# Designing a minibinder against a cysteine-rich CPCC domain-containing protein

The target, from Bacteroidota: MNQELKQLHKRRDFFNRNLPKLEGADRRNDIKNLGNTCPSCGYPTLDERNAWDICSICFWEDDGQDDQDADKVYGGPNSDYSLTAHRLEWKENLEELKKESSVISEQFRRLDELIERDQESDIYEIMNLVEKVSEWFDGERKNALQHGV

The starting binder: FPPKDIDIMGVKVTLTYKREDENGVTLIFLAKNLRDARKLAYVLKKLAGYPTVEIEEVTMPDGEIRFKVTAKKQ

This is the structural model for those sequences.
Amino acid sequence: MNQELKQLHKRRDFFNRNLPKLEGADRRNDIKNLGNTCPSCGYPTLDERNAWDICSICFWEDDGQDDQDADKVYGGPNSDYSLTAHRLEWKENLEELKKESSVISEQFRRLDELIERDQESDIYEIMNLVEKVSEWFDGERKNALQHGV
Amino acid sequence: FPPKDIDIMGVKVTLTYKREDENGVTLIFLAKNLRDARKLAYVLKKLAGYPTVEIEEVTMPDGEIRFKVTAKKQ
Repeated sequence: MNQELKQLHKRRDFFNRNLPKLEGADRRNDIKNLGNTCPSCGYPTLDERNAWDICSICFWEDDGQDDQDADKVYGGPNSDYSLTAHRLEWKENLEELKKESSVISEQFRRLDELIERDQESDIYEIMNLVEKVSEWFDGERKNALQHGV
Repeated sequence: FPPKDIDIMGVKVTLTYKREDENGVTLIFLAKNLRDARKLAYVLKKLAGYPTVEIEEVTMPDGEIRFKVTAKKQ
């Protein structure tokens, strides 16, 4: 298992173990709805698996593929992309974005650091960072559309 | 309308038609596949705030395949 897959699995495992522990009346619906990790980038961006939800971070459109069939091309919402192909495309795009923005690079570095520590009490800081990253991508995508259209 | 290349964080399309009015916007564009066209529709709906966004594949009179996105304000 290569290092990137190990990091992806560690990221997903952290969220899968700790997001269900967010309980109480003050729990936000959007945090609750983001309890499913994206199989491409590992962040909890999907309301429901296998529902064609689009990951706000890496733009995977979730057809339910995961590690067991990651190399298959189903021809659905991802057209000729397998999950494996999308993971590679995302890696390359993210590496380029980190060169362009020290802010996004530091946010992903901090996320990786906190997730590696594997402390349940860090879940709120981690989710705040996930929201900031998601909002950054939303903003950049909206800006690109508005200036193009 | 001159063709315009748009890059939405790695999703590349070429806009070839735009009509905007009080009811919404219609775009026709070239994209690599439906995957990328659906991502453009997502940005319109989720981020630009159009409550109704529909996408369809259209065949142009010359036989070329393009994607049409209709985004409505209502």

All structures and binding effects described here are computed predictions, not measurements.

## The binder's helix and third strand

Binder residue L34, in the helix, only grazes target S79. What does L34F do?

Prediction: Binding is unchanged in the model, so the starting binder remains the working design. The larger ring still only brushes S79, apparently adding little.

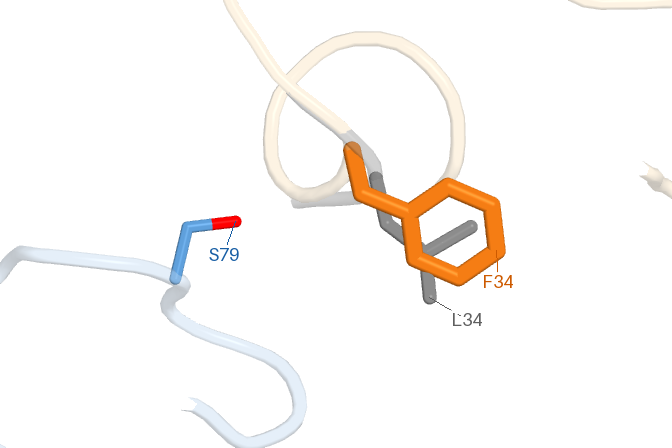
L34F beside target S79, with the old side chain gray, the new one orange and the target blue. The close-ups each come from a single predicted structure, whose polar contacts are dashed; some don't hold up in repeat predictions, and the text doesn't count them.

R35 packs against target N78 and Y81, hydrogen-bonds to S79 through the backbone and forms a salt bridge with E89. How does R35Y fare?

Prediction: The candidate is expected to be a much weaker binder, and its placement is uncertain. Tyrosine probably cannot replace arginine's charge and flexible reach.

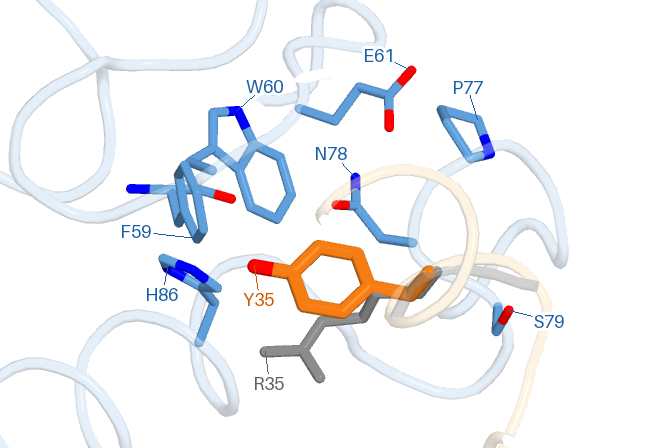
R35Y overlaid on the earlier pose, near target P77, N78 and S79.

V25, in the third strand, makes no lasting contact with the target. Does V25I matter?

Prediction: The mutation is expected to help and joins the working design. Isoleucine has no steady target contact either, so the contacts do not explain the gain.

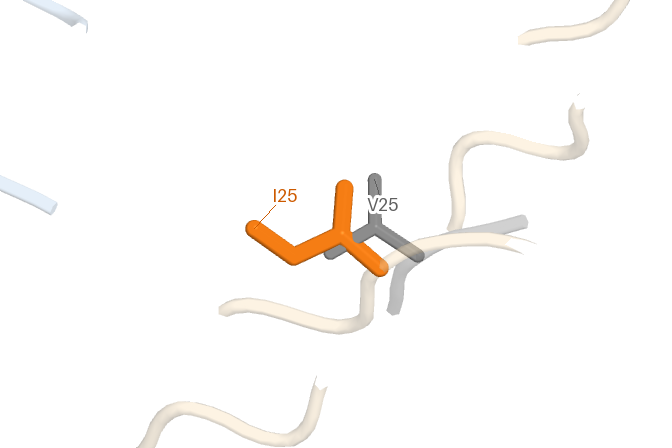
V25I, with no target residue close enough to draw.

## The first strand and the start of the helix

I6, in the first strand, rests on target G148. What follows from I6Q?

Prediction: Predicted binding is greatly reduced. Glutamine keeps that contact and hydrogen-bonds to the backbone of target A144, but this may not repay the cost of burying a polar group.

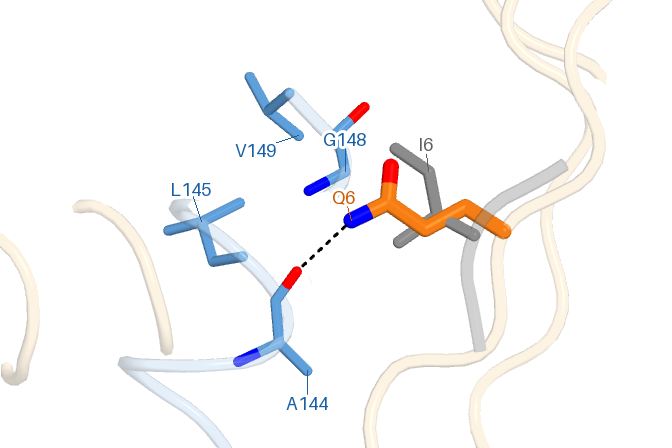
I6Q near target A144, L145, G148 and V149.

R35 still engages target N78, S79, Y81 and E89. What does R35Y do now that I25 is present?

Prediction: It is again expected to hurt badly, leaving no reliable pose. I25 does not appear to make up for the missing arginine.

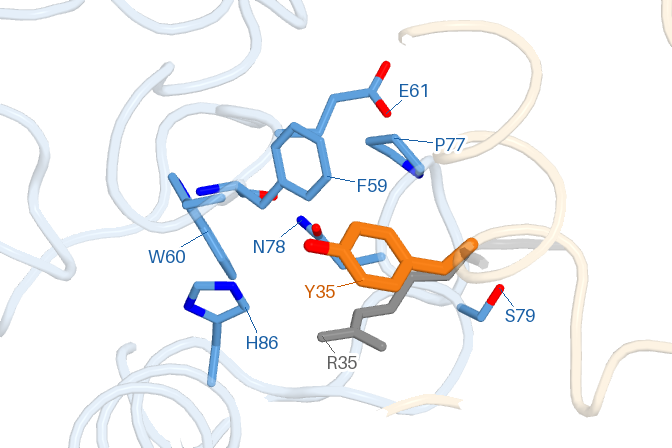
R35Y on the earlier pose, with target E61, N78 and S79 among the residues drawn.

One helical turn from R35, R38 lies against target W52 and forms a salt bridge with E61. What if R35V and R38Y come together?

Prediction: The pair is predicted to diminish binding sharply, and the binding position becomes unclear. Removing both positive charges near acidic target residues is a plausible cause, though their shares cannot be separated.

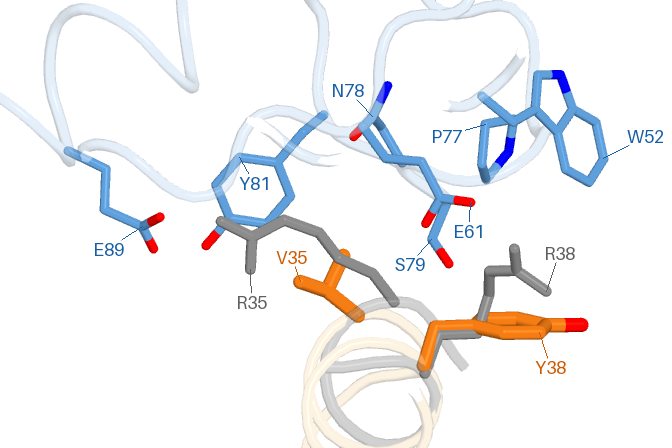
R35V and R38Y on the earlier pose, near target W52, E61, Y81 and E89.

K32, in a loop, hydrogen-bonds to target Y81. How does K32H do alongside R38Y, at the W52 and E61 contact?

Prediction: This candidate is expected to be a weaker binder. H32 loses steady contact, Y38 keeps W52 without the salt bridge, and R35 loses its backbone bond to target S79. Polar contacts seem to go unreplaced, and either mutation could be responsible.

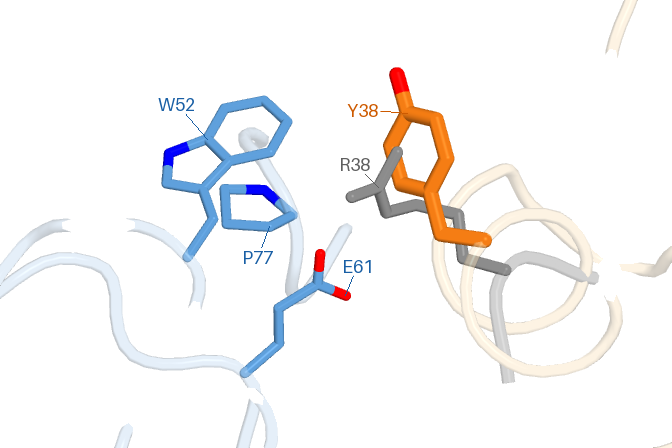
R38Y near target W52, E61 and P77.

I8, in the first strand, packs against R141, A144 and L145 of a target helix. What is the effect of I8Q?

Prediction: Predicted binding falls steeply, and no dependable pose emerges. A polar amide probably suits this largely nonpolar patch poorly.

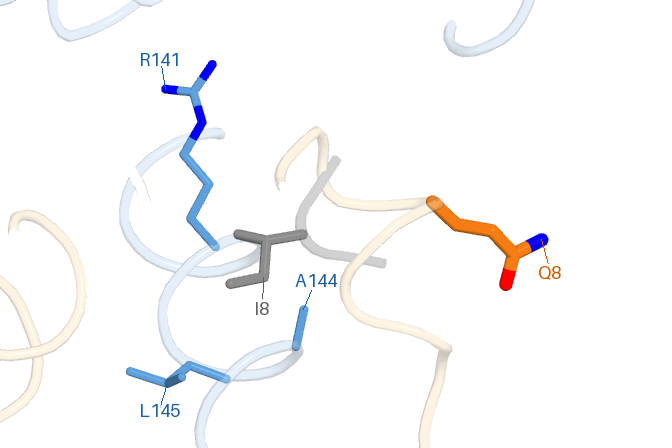
I8Q overlaid on the earlier pose, beside target R141, A144 and L145.

## The target's C-terminal end

K18, in the second strand, touches target V149, while L47, in the helix, touches target D138 and K142. What do K18Q and L47I do together?

Prediction: They are expected to hurt. Both keep their contacts, and I47 adds target R141, so the contacts offer no explanation. The lost charge or isoleucine's poorer fit in helices might contribute.

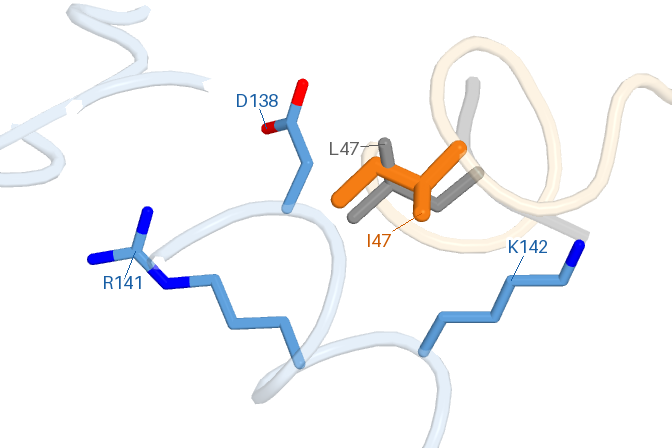
L47I near target D138, R141 and K142.

L15, in the second strand, also packs against target V149. What about L15E?

Prediction: Predicted binding is reduced. Glutamate makes no steady contact, and binder L27 also loses V149, although L47 gains a backbone hydrogen bond to target K142. A charge likely disturbs the nonpolar cluster around the valine.

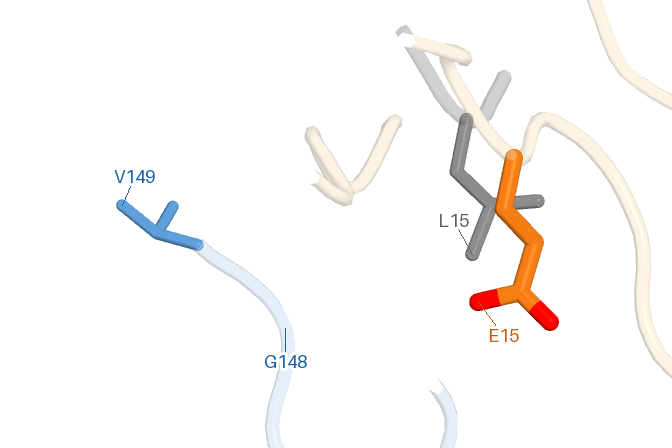
L15E near target G148 and V149.

## The strands and the patch at target W52

T26, in the third strand, has no steady target contact, and R38 still meets target W52 and E61. What comes of T26I with R38W?

Prediction: The pair is predicted to boost binding greatly, and both mutations enter the working design. W38 packs against target W52, I54 and E61 and hydrogen-bonds to the W52 backbone. Binder F29 now reaches target L145 and V149, and L34 reaches W52. The K32 bond to target Y81, the R35 bridge to E89 and the L47 contact with K142 disappear.

Tryptophan's broad ring and NH donor may achieve what tyrosine did not. I26 stays off the target but could stabilize its strand, so neither mutation can take sole credit.

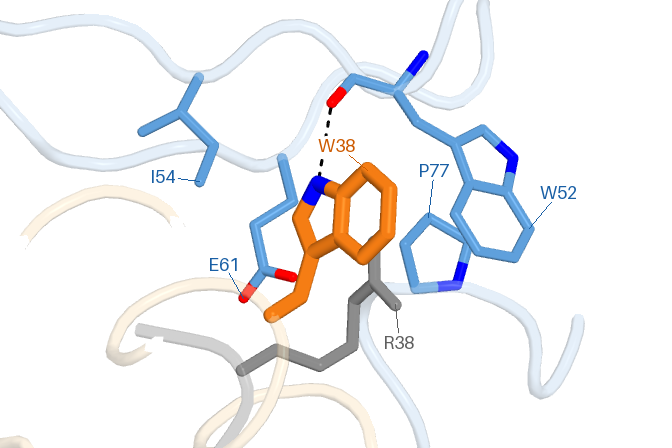
R38W near target W52, I54, E61 and P77.

D7, in the first strand, just brushes target A144, and K18 lies against target V149. How do D7A and K18L fare?

Prediction: A much weaker binder is expected, with no trustworthy pose. The modest original contacts do not explain this, though the two charges may support the binder's own structure.

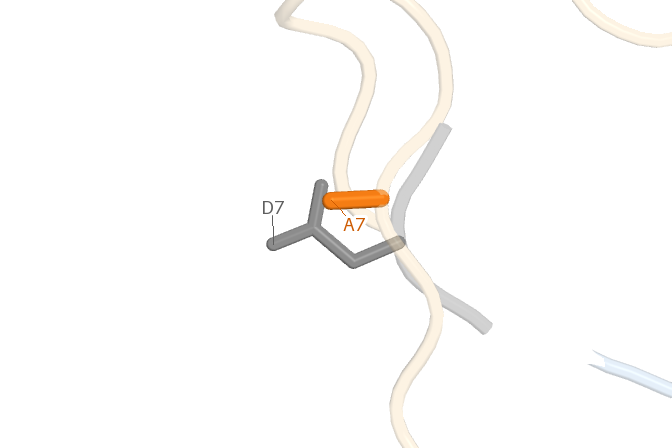
D7A, with no target residue near enough to show.

F29, in the third strand, packs against target L145 and V149. What does F29L change?

Prediction: Predicted binding is strongly reduced. Leucine seems too short to reach the target, while binder L15 loses V149 and L34 loses target W52 and P77. Gains elsewhere, including binder L40 against L145, apparently fail to compensate.

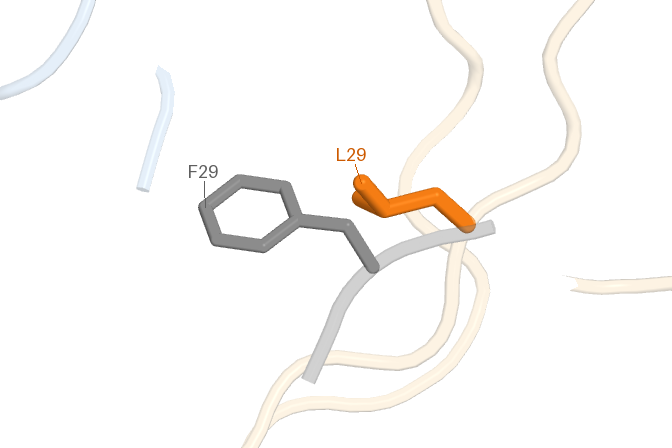
F29L with the old binder laid onto the new pose and no target residue close enough to draw.

L34 now packs against target W52 and P77, with a backbone hydrogen bond to S79, and L44, also in the helix, touches target L145. What happens with L34D and L44I?

Prediction: The combination is expected to hurt severely. I44 keeps L145, but D34 has no steady contact, and binder L15 and F29 lose their packing, despite new hydrogen bonds elsewhere. A short, charged side chain probably suits the target's rings poorly, though neither mutation is tested alone.

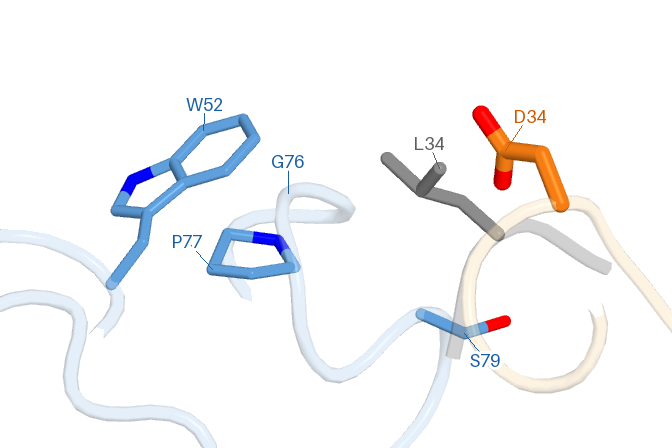
L34D near target W52, G76, P77 and S79.

## Along the target's helix

I6 still rests on target G148. How does I6F compare?

Prediction: This mutation is predicted to diminish binding greatly. The ring adds target L145 and hydrogen bonds form elsewhere, but binder F29 loses L145 and V149, and L34 loses target W52. The extra bulk may displace better packing.

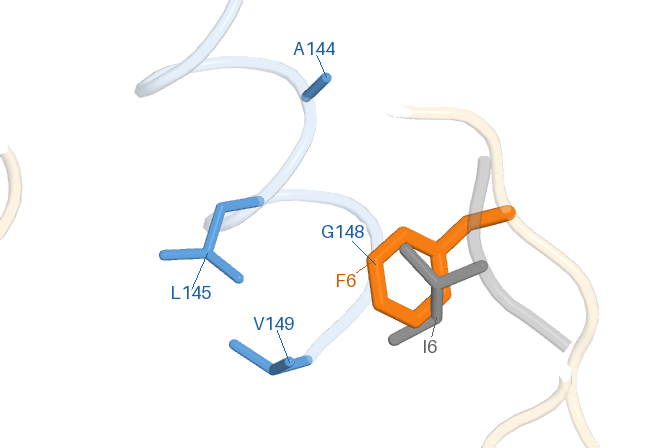
I6F near target A144, L145, G148 and V149.

D7 grazes target A144, while V43, in the helix, sits against target F59, R141 and L145. What do D7W and V43F bring?

Prediction: Predicted binding drops sharply, and the pose is uncertain. Phenylalanine may overfill the valine's space, but the loss of D7 could also matter, as both candidates replacing it fare poorly.

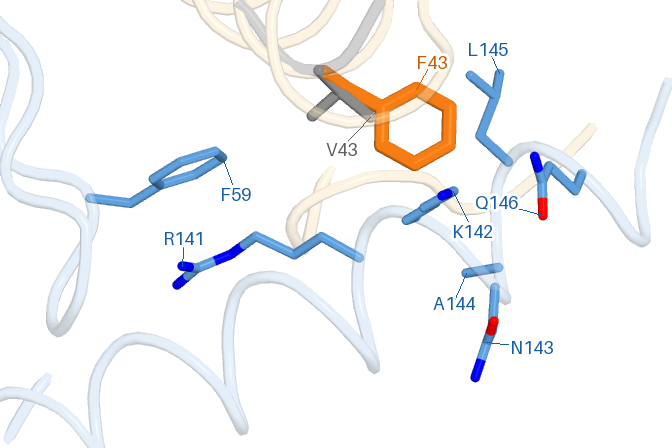
V43F overlaid on the earlier pose, near target F59, R141 and L145.

I8 remains against target R141, A144 and L145. What is the outcome of I8F?

Prediction: The candidate is expected to be a far weaker binder. F8 keeps those partners, binder I6 gains A144 and R35 regains target E89. However, F29 loses L145 and V149, and binder K4 loses its hydrogen bond to target G148. Together with I8Q, this suggests that both size and nonpolar character matter here.

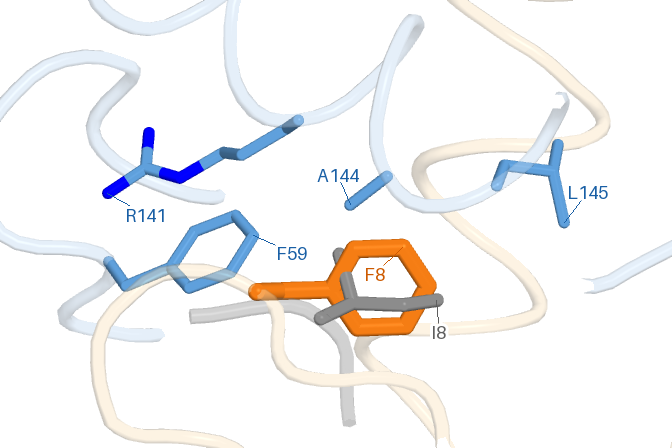
I8F near target F59, R141, A144 and L145.

## What this target wants

The best design carries V25I, T26I and R38W, and its predicted binding is greatly improved over the start, with a confidently modelled interface.

Its sequence: FPPKDIDIMGVKVTLTYKREDENGIILIFLAKNLRDAWKLAYVLKKLAGYPTVEIEEVTMPDGEIRFKVTAKKQ

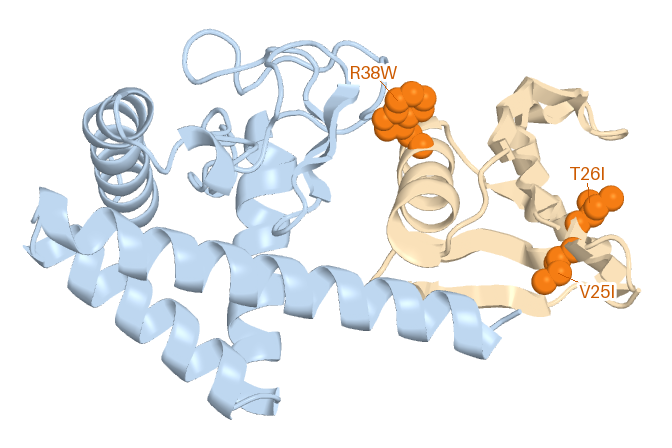
The final complex, with the target pale blue, the binder pale orange and the changed side chains as orange spheres.

Along the target stretch from R141 to V149, the predictions favor closely fitted nonpolar side chains: isoleucine at binder positions 6 and 8, leucine at 15, phenylalanine at 29 and, less certainly, valine at 43. Binder M9, against target L97, W136 and F137, and Y42, against target I54 and F59, also carry the interface but are untested.

Near target W52, they favor tryptophan at binder position 38, accompanied by I26, and a nonpolar residue at 34. Arginine is preferred at 35, where it finally pairs with target D80, while binder K39 pairs with target E61. Away from the target, isoleucine is favored at 25.

The predictions argue against polar or bulky aromatic replacements at binder positions 6 and 8, acidic residues in the nonpolar patches, and shrinking F29. They also suggest caution in replacing D7 or K18, and in trusting a new contact that costs packing elsewhere.